Q: The target is bacterial 6,7-dimethyl-8-ribityllumazine synthase 1: MTDPVPPRIAIVVSQFNPEVTDGLLKGALDHLAAQGAPVAAPDIIAAPGAYELPLIAQTLARTGRYAGVVCLGCVIKGETAHFEFISLGASLGLMAAGLQTETPVSFGVLTTYTDEQAVARSRDDAENKGREAANACLSTVQTLRRIRENALA

The starting design is a 72-residue minibinder: MTALEEFLARATPEQRELADRMYEALDASGAEDPDEKFRVFMDWAESQPDLFFAFQFFGLYMQERGVPLSFH

A model of the two together, with the target as the first chain:
């Protein structure tokens, strides 16, 4: 099997903490462009918050148009169990979306105790979680292609 | 049909039993306000199988009661 085109990647970005998630988005976009898989504006999809990421990611994956989906969000600890539910729910949902669609769905959701921790992981540097999530997504796409190519041999 | 009813229509017998256990846990706790319900659910879910189903079900349960799930 040959791969004549670069993989097409979608990005889903939570709008809840935009000062953080904008930094995550920039990190993801810059990394994917540098790796030869740039993401065009129509493939960047907004979500209200982290809770909505799994459904949107699964919907994108089910179109069959994307080799992978990068999910970006930020959940900062509050005083209630609401934080724990949203954080774990998003994590479980994104894992399920990837397994159910057999499509890489990467977890670029910051779950931090403080705003400072979130900002530190959204800066334009190697610690940017959005960059890491984009790298994990693209690497997994490439690994699955190799596995599937070997299965056809 | 509500989103919760549609979700449950696709549930396996085991998943439906899990949903019944969640209802029982919430009822037994007497939790009435949302913060209490989140805590009861999180404590209860710790020992349950099929966490993904449990989280989806509880999320729909809370949304049906008008509780926003987007984080502030």
């Amino acid at each position: 099997m040959t791969d004549p085109v670069p993989p097409r990647i979608a990005i889903v970005v939570s709008q809840f903490n935009p000062e953080v998630t904008d930094g995550l988005l920039k990190g993801a976009l810059d990394h994917l462009a540098a790796q030869g898989a740039p993401v065009a504006a129509p493939d960047i999809i907004a979500a209200p918050g982290a809770y909505e990421l799994p459904l949107i990611a699964q919907t994108l994956a089910r179109t069959g148009r994307y080799a992978g989906v990068v999910c970006l969000g930020c959940v900062i600890k509050g005083e209630t169990a609401h934080f724990e539910f949203i954080s774990l729910g998003a994590s479980l949902g994104l894992m399920a979306a990837g397994l159910q669609t057999e499509t890489p769905v990467s977890f670029g959701v910051l779950t931090t105790y403080t705003d400072e921790q979130a900002v530190a992981r959204s800066r334009d540097d190697a610690e940017n979680k959005g960059r890491e999530a984009a790298n994990a997504c693209l690497s997994t796409v490439q690994t699955l292609r190799r596995i599937r190519e070997n299965a056809l041999a | 049909m509500t989103a919760l009813e549609e979700f449950l229509a696709r549930a396996t017998p085991e998943q439906r039993e899990l949903a019944d256990r969640m209802y029982e846990a919430l009822d037994a706790s007497g939790a009435e306000d949302p913060d209490e319900k989140f805590r009861v659910f999180m404590d209860w879910a710790e020992s349950q199988p099929d966490l993904f189903f449990a989280f989806q079900f509880f999320g729909l349960y809370m949304q049906e009661r008008g509780v926003p799930l987007s984080f502030h």

Where do they meet?

A: The site centers on a helical stretch of the target that includes Ala81, His82, Glu84, Phe85 and Leu92. The binder's third and fourth helices cover it with mostly hydrophobic side chains, while its C-terminal loop reaches toward the target's Phe16, Tyr51 and Glu52. All the structures and outcomes here are computed predictions about the interface, not measurements.

Q: What does changing the binder's phenylalanine 58 to leucine do?

A: Predicted binding is much weaker. In the starting design, Phe58 sits in the fourth helix and rests against the target's Phe85. Leucine is still hydrophobic but lacks the flat ring, which may be needed to fit there. The variant has no reliable predicted placement on the target, so its contacts are unknown.

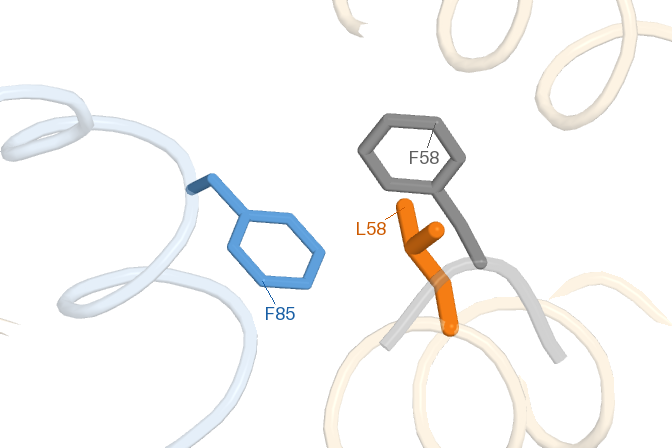
Phenylalanine 58 to leucine beside target Phe85, with the old side chain in gray, the new one in orange and the target in blue. These views use one predicted model apiece and draw its polar contacts as dashes; only those that persist from model to model count as bonds in the text.

Q: What about phenylalanine 38 to glycine, in the third helix?

A: This also makes predicted binding far weaker than at the start. Phe38 lies across the target's Ala81, His82 and Phe85. Glycine removes that whole side chain and tends to loosen helices. Either effect could matter, but the modelled complex is too uncertain to tell.

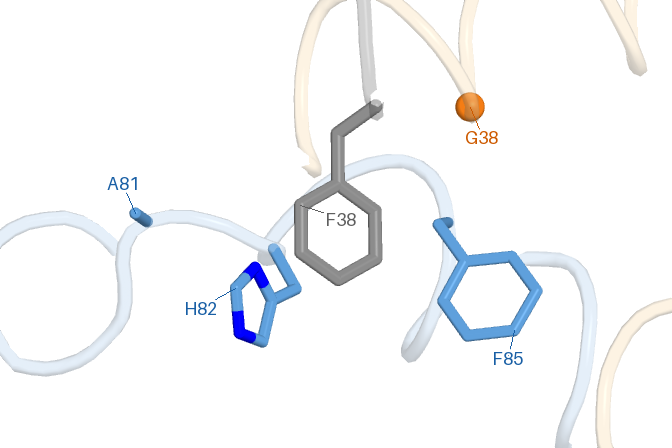
Phenylalanine 38 to glycine, with target Ala81, His82 and Phe85.

Q: And phenylalanine 38 to leucine?

A: Predicted binding is again much weaker, and no trustworthy bound arrangement emerges. Leucine suits a helix well, so flexibility alone is unlikely to explain both replacements. More probably, it takes a broad ring to cover the target's Ala81, His82 and Phe85 together.

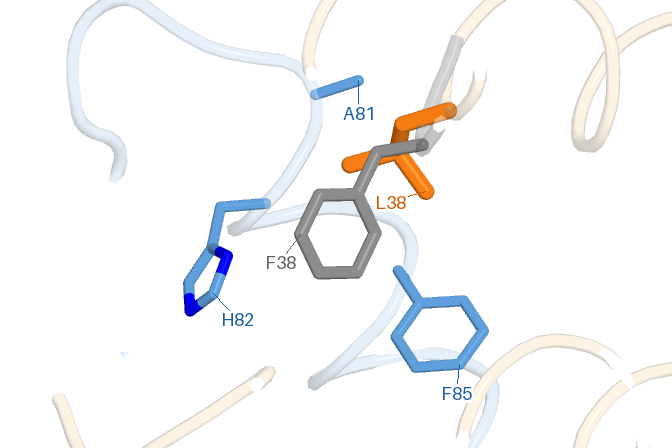
Phenylalanine 38 to leucine, with target Ala81, His82 and Phe85.

Q: How does phenylalanine 58 to tyrosine fare?

A: It gives far weaker predicted binding than the starting design. Tyrosine keeps the ring that meets the target's Phe85 and adds only a hydroxyl, yet the binder can no longer be placed with confidence. The position may have no room for that group, or no partner to satisfy it once buried.

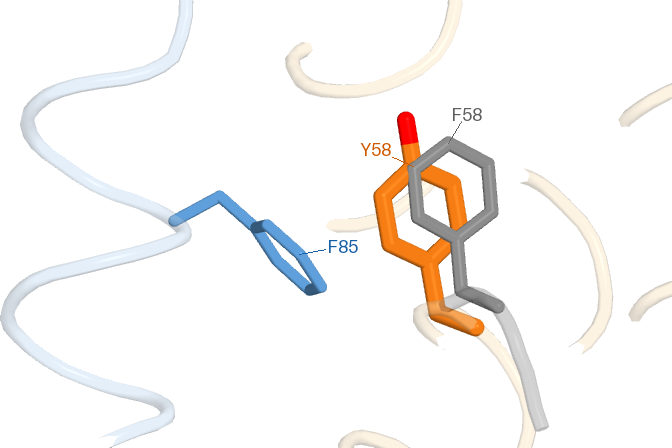
Phenylalanine 58 to tyrosine, next to target Phe85.

Q: In the binder's C-terminal loop, what comes of changing phenylalanine 71 to glycine?

A: Predicted binding is stronger, and this variant becomes the current lead. Phe71 lies against the target's Phe16 and Val75, whereas Gly71 uses its backbone to hydrogen bond with the target's Glu52. The binder's His72 gains backbone-to-backbone hydrogen bonds with target Ala50 and Tyr51, and its Gln63 also bonds to Tyr51. Binder Asp35 and Phe38 lose their respective contacts with target Thr80 and Ala81. A small, flexible residue seems to let the loop settle where its backbone can pair with the target.

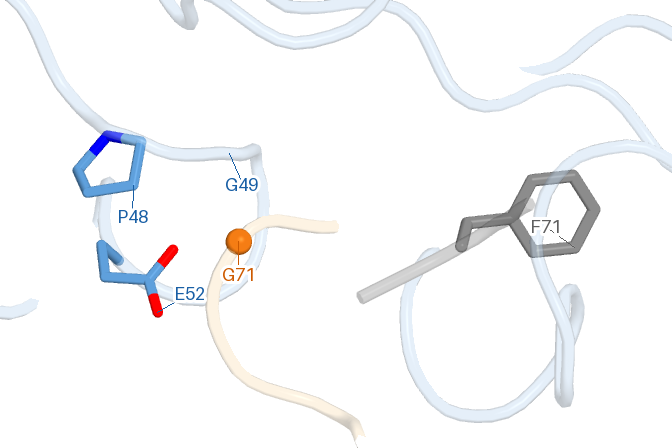
Phenylalanine 71 to glycine, with the old binder laid onto the new pose near target Pro48, Gly49 and Glu52.

Q: With Gly71 in place, what does leucine 69 to tryptophan do?

A: Predicted binding falls far below that of the current lead. Leu69, in the same loop, nestles among the target's Tyr51, Phe85 and Ile86. Tryptophan is plausibly too bulky for that space, though there is no dependable model of the complex to confirm it.

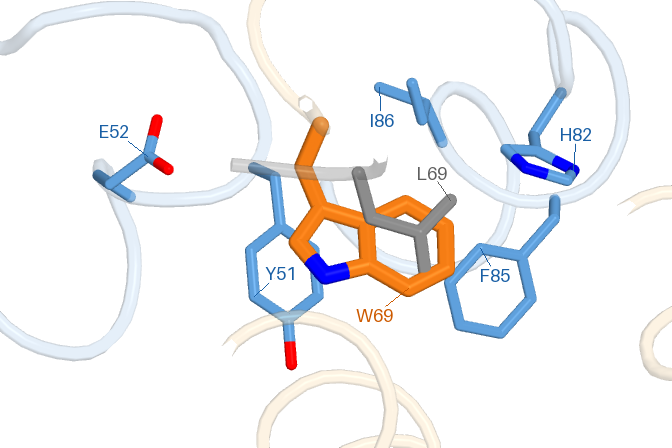
Leucine 69 to tryptophan, among target Tyr51, Glu52, His82, Phe85 and Ile86.

Q: What about phenylalanine 58 to methionine?

A: The variant is predicted to bind much more weakly, and its position on the target is unresolved. Methionine is nonpolar and adaptable, but its slender chain apparently cannot stand in for a rigid ring against the target's Phe85.

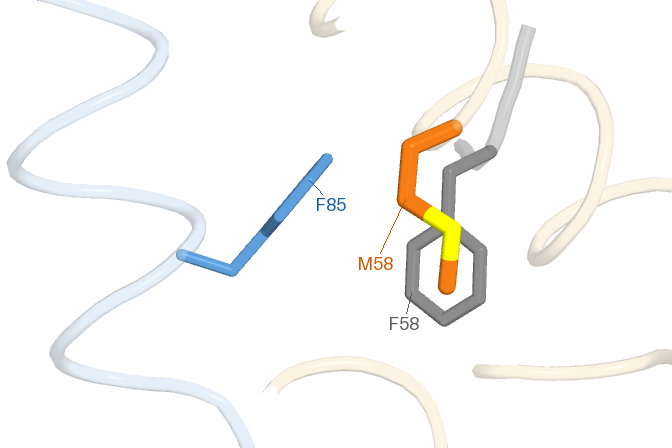
Phenylalanine 58 to methionine, next to target Phe85.

Q: And phenylalanine 55 to asparagine, also in the fourth helix?

A: Predicted binding is weaker. Phe55 spans the target's Phe85, Leu88, Gly89 and Leu92, while Asn55 reaches only Phe85 and Leu92. Elsewhere, the binder's Pro68 and His72 gain contact with target His82, and its Phe52 loses touch with target Gly93. The target's Gly89 probably leaves a hollow between hydrophobic neighbors, which a ring fills better than a short polar amide.

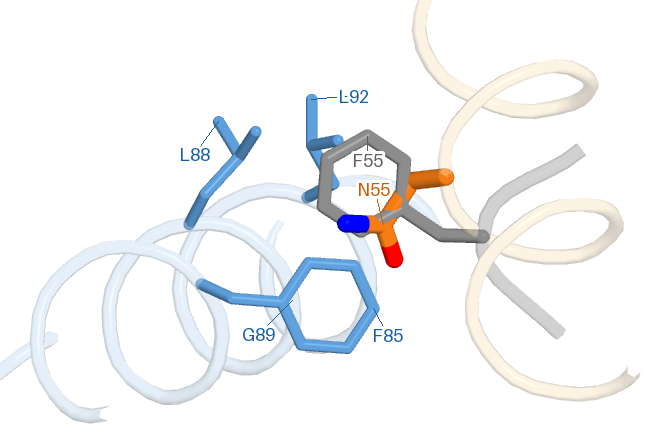
Phenylalanine 55 to asparagine, facing target Phe85, Leu88, Gly89 and Leu92.

Q: Back in the loop, how does serine 70 to histidine turn out?

A: It weakens predicted binding. In the current lead, Ser70 only grazes the target's Tyr51 and Glu52. His70 finds the target's Pro48, and binder Asp35 and Phe38 regain target Thr80 and Ala81. However, the hydrogen bonds from binder Gln63 to target Tyr51, Gly71 to target Glu52 and His72 to target Ala50 disappear. The larger side chain appears to pull the loop out of register.

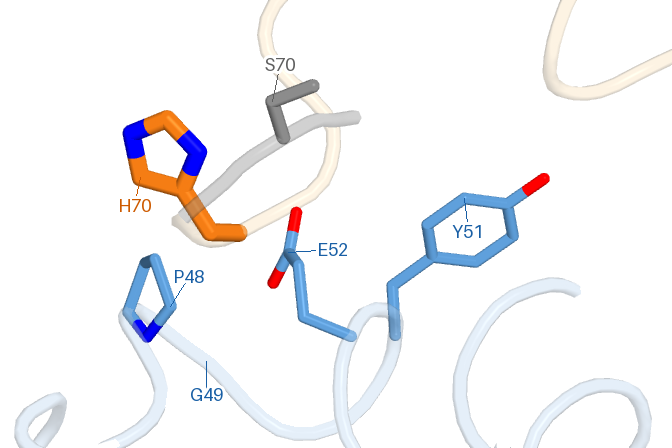
Serine 70 to histidine, near target Pro48, Gly49, Tyr51 and Glu52.

Q: What happens with methionine 42 to leucine, in the third helix?

A: Predicted binding is stronger, so Leu42 joins Gly71 in the current lead. Leucine keeps methionine's contacts with the target's Glu84 and Phe85 and adds Ala81. Nearby, binder Phe38 also meets Ala81, and binder Asp35 forms hydrogen bonds to the backbone of target Ala81 and His82. The compact, branched side chain may seat this helix more snugly.

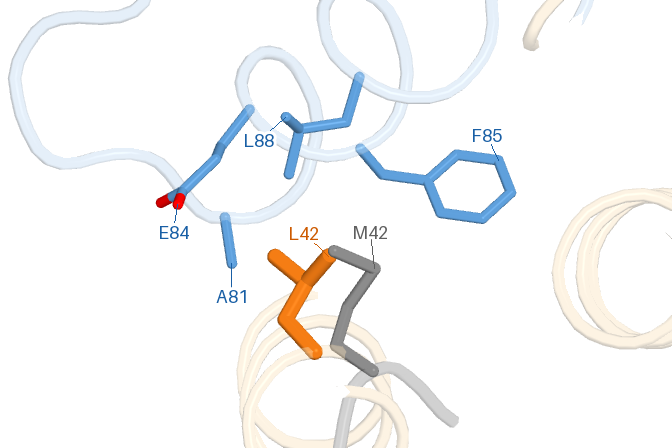
Methionine 42 to leucine, with target Ala81, Glu84, Phe85 and Leu88.

Q: What does phenylalanine 52 to tyrosine do in the fourth helix?

A: Compared with the current lead, predicted binding is weaker. Either ring contacts the target's Leu92, Gly93 and Ala96, so the local contacts do not explain the difference. The hydroxyl may be poorly suited to that nonpolar patch, and farther away the binder's Asp35 loses its hydrogen bond to the backbone of target His82.

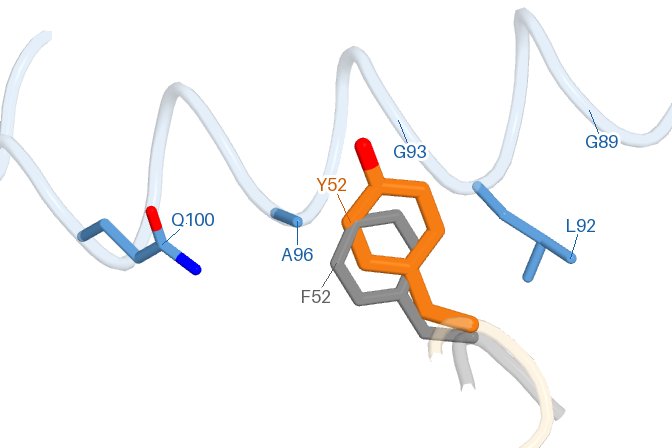
Phenylalanine 52 to tyrosine, facing target Gly89, Leu92, Gly93, Ala96 and Gln100.

Q: And phenylalanine 58 to glutamine?

A: Much weaker binding is predicted, with no convincing placement of the binder. Glutamine puts a polar amide where a ring meets the target's Phe85. Taken with leucine, tyrosine and methionine, this suggests that the position needs both the shape and the nonpolar character of phenylalanine.

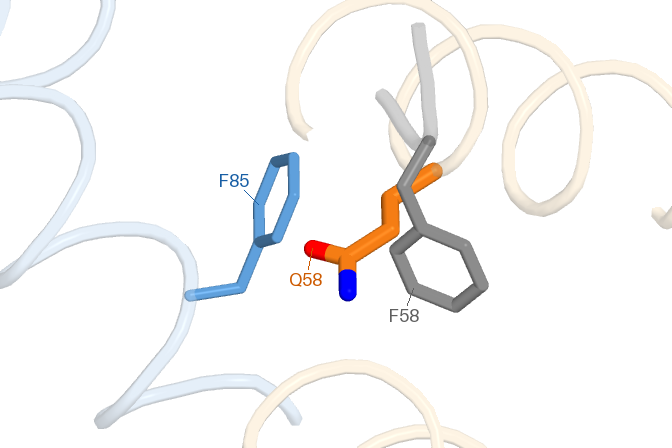
Phenylalanine 58 to glutamine, next to target Phe85.

Q: How about phenylalanine 52 to leucine?

A: This strengthens predicted binding, and the current lead now carries Leu52 along with Leu42 and Gly71. Where Phe52 presses against the target's Leu92, Gly93 and Ala96, leucine just brushes these residues and Gln100. The binder's His72 also loses contact with target Ile86, so the contacts offer no clear reason for the gain. Since tyrosine goes the other way, less bulk may suit this edge of the interface.

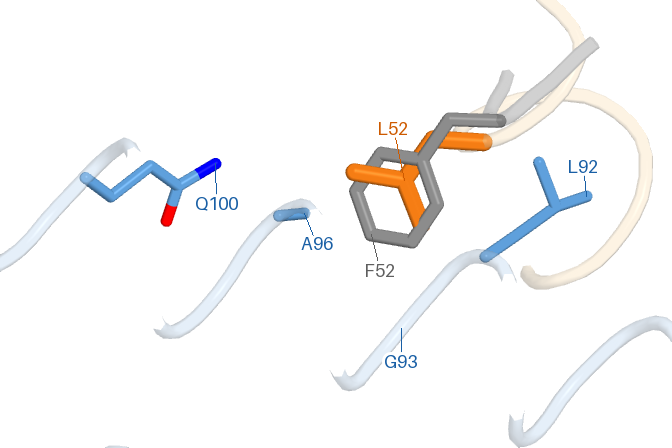
Phenylalanine 52 to leucine, facing target Leu92, Gly93, Ala96 and Gln100.

Q: What is the effect of arginine 39 to isoleucine, in the third helix?

A: Predicted binding is weaker. Arg39 leans on the target's Ala81 and forms a salt bridge with its Glu84, whereas uncharged Ile39 hardly reaches Ala81. The binder's Asp35 trades packing against target Ala81 for Thr80 and loses its bond to the His82 backbone, while binder His72 shifts from target Phe83 to His82. Losing the charge pair is a likely part of the cost.

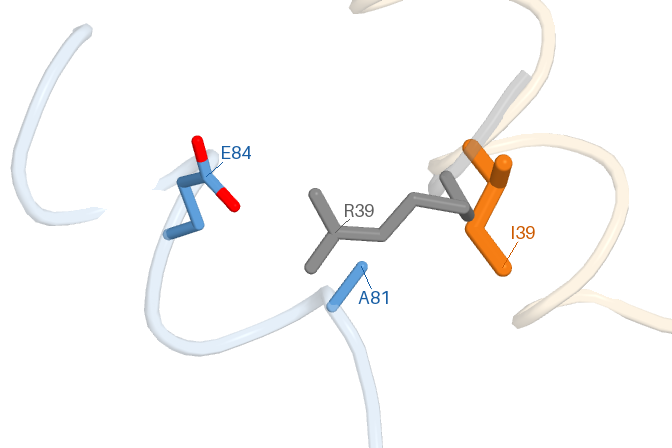
Arginine 39 to isoleucine, with target Ala81 and Glu84.

Q: And aspartate 35 to leucine, a turn earlier in that helix?

A: Predicted binding becomes far weaker. Asp35 touches the target's Ala81 and hydrogen bonds to the backbone of Ala81 and His82, at the start of a helical stretch. Exposed backbone NH groups at such places suit a carboxylate, and leucine's side chain cannot accept their hydrogen bonds. That may explain the drop, although the variant's own binding geometry is uncertain.

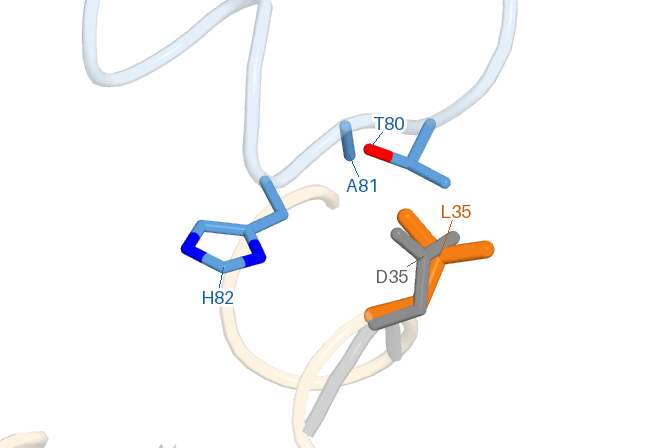
Aspartate 35 to leucine, with the variant laid onto the earlier design's pose beside target Thr80, Ala81 and His82.

Q: What does glycine 71 to leucine do to the loop?

A: The variant has weaker predicted binding than the current lead. Gly71's backbone hydrogen bond to target Glu52 gives way to glancing contact between Leu71 and target Phe16 and His82, and binder His72 loses its backbone pairing with target Tyr51. Binder Ser70 gains a bond to Glu52 and Asp35 touches target Thr80, apparently without compensating. As with phenylalanine, a bulky side chain here seems to hinder the loop's backbone pairing.

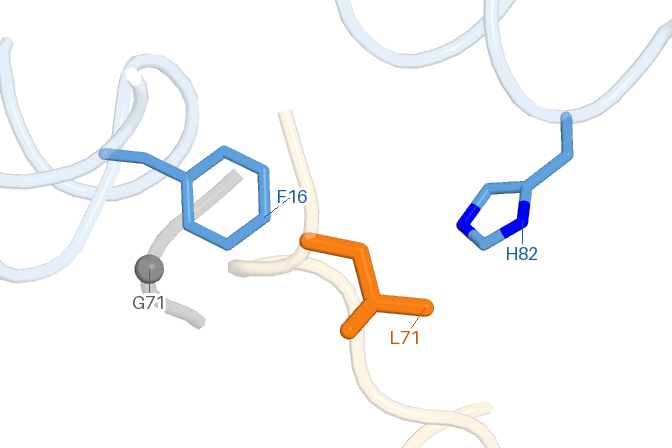
Glycine 71 to leucine, with the old binder laid onto the new pose near target Phe16 and His82.

Q: Which design ranks highest overall?

A: The one combining methionine 42 to leucine, phenylalanine 52 to leucine and phenylalanine 71 to glycine. Its predicted binding is much stronger than the starting design's, and its interface is modelled with confidence.

Its sequence is: MTALEEFLARATPEQRELADRMYEALDASGAEDPDEKFRVFLDWAESQPDLLFAFQFFGLYMQERGVPLSGH

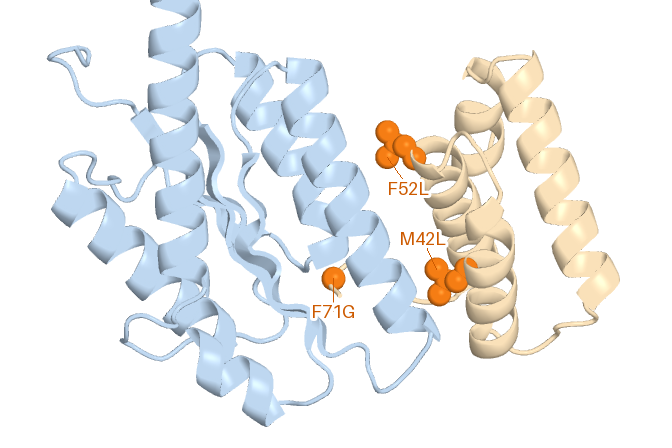
The whole final complex, with the target in pale blue, the binder in pale orange and the side chains that differ from the start as orange spheres.

Q: So what does this target want from a binder?

A: The predictions favor a hydrophobic cluster around the target's Phe85, built from the binder's Phe38, Phe41, Leu42, Phe55, Phe58 and Leu69. Phenylalanine is strongly preferred over the replacements tried at 38 and 58, and it does better than asparagine at 55, while Phe41 is never varied. Leucine is favored over methionine at 42, over tryptophan at 69 and over either aromatic residue at the more peripheral position 52.

Around that cluster, they favor specific polar contacts: an aspartate at binder position 35 for the backbone of target Ala81 and His82, and an arginine at 39 for target Glu84. In the binder's loop, small Ser70 and Gly71 go with backbone hydrogen bonds from Gly71 and His72 to target Ala50, Tyr51 and Glu52. They disfavor removing the central rings, adding a hydroxyl at 52 or 58, making 35 or 39 hydrophobic, and crowding the loop at 69 through 71.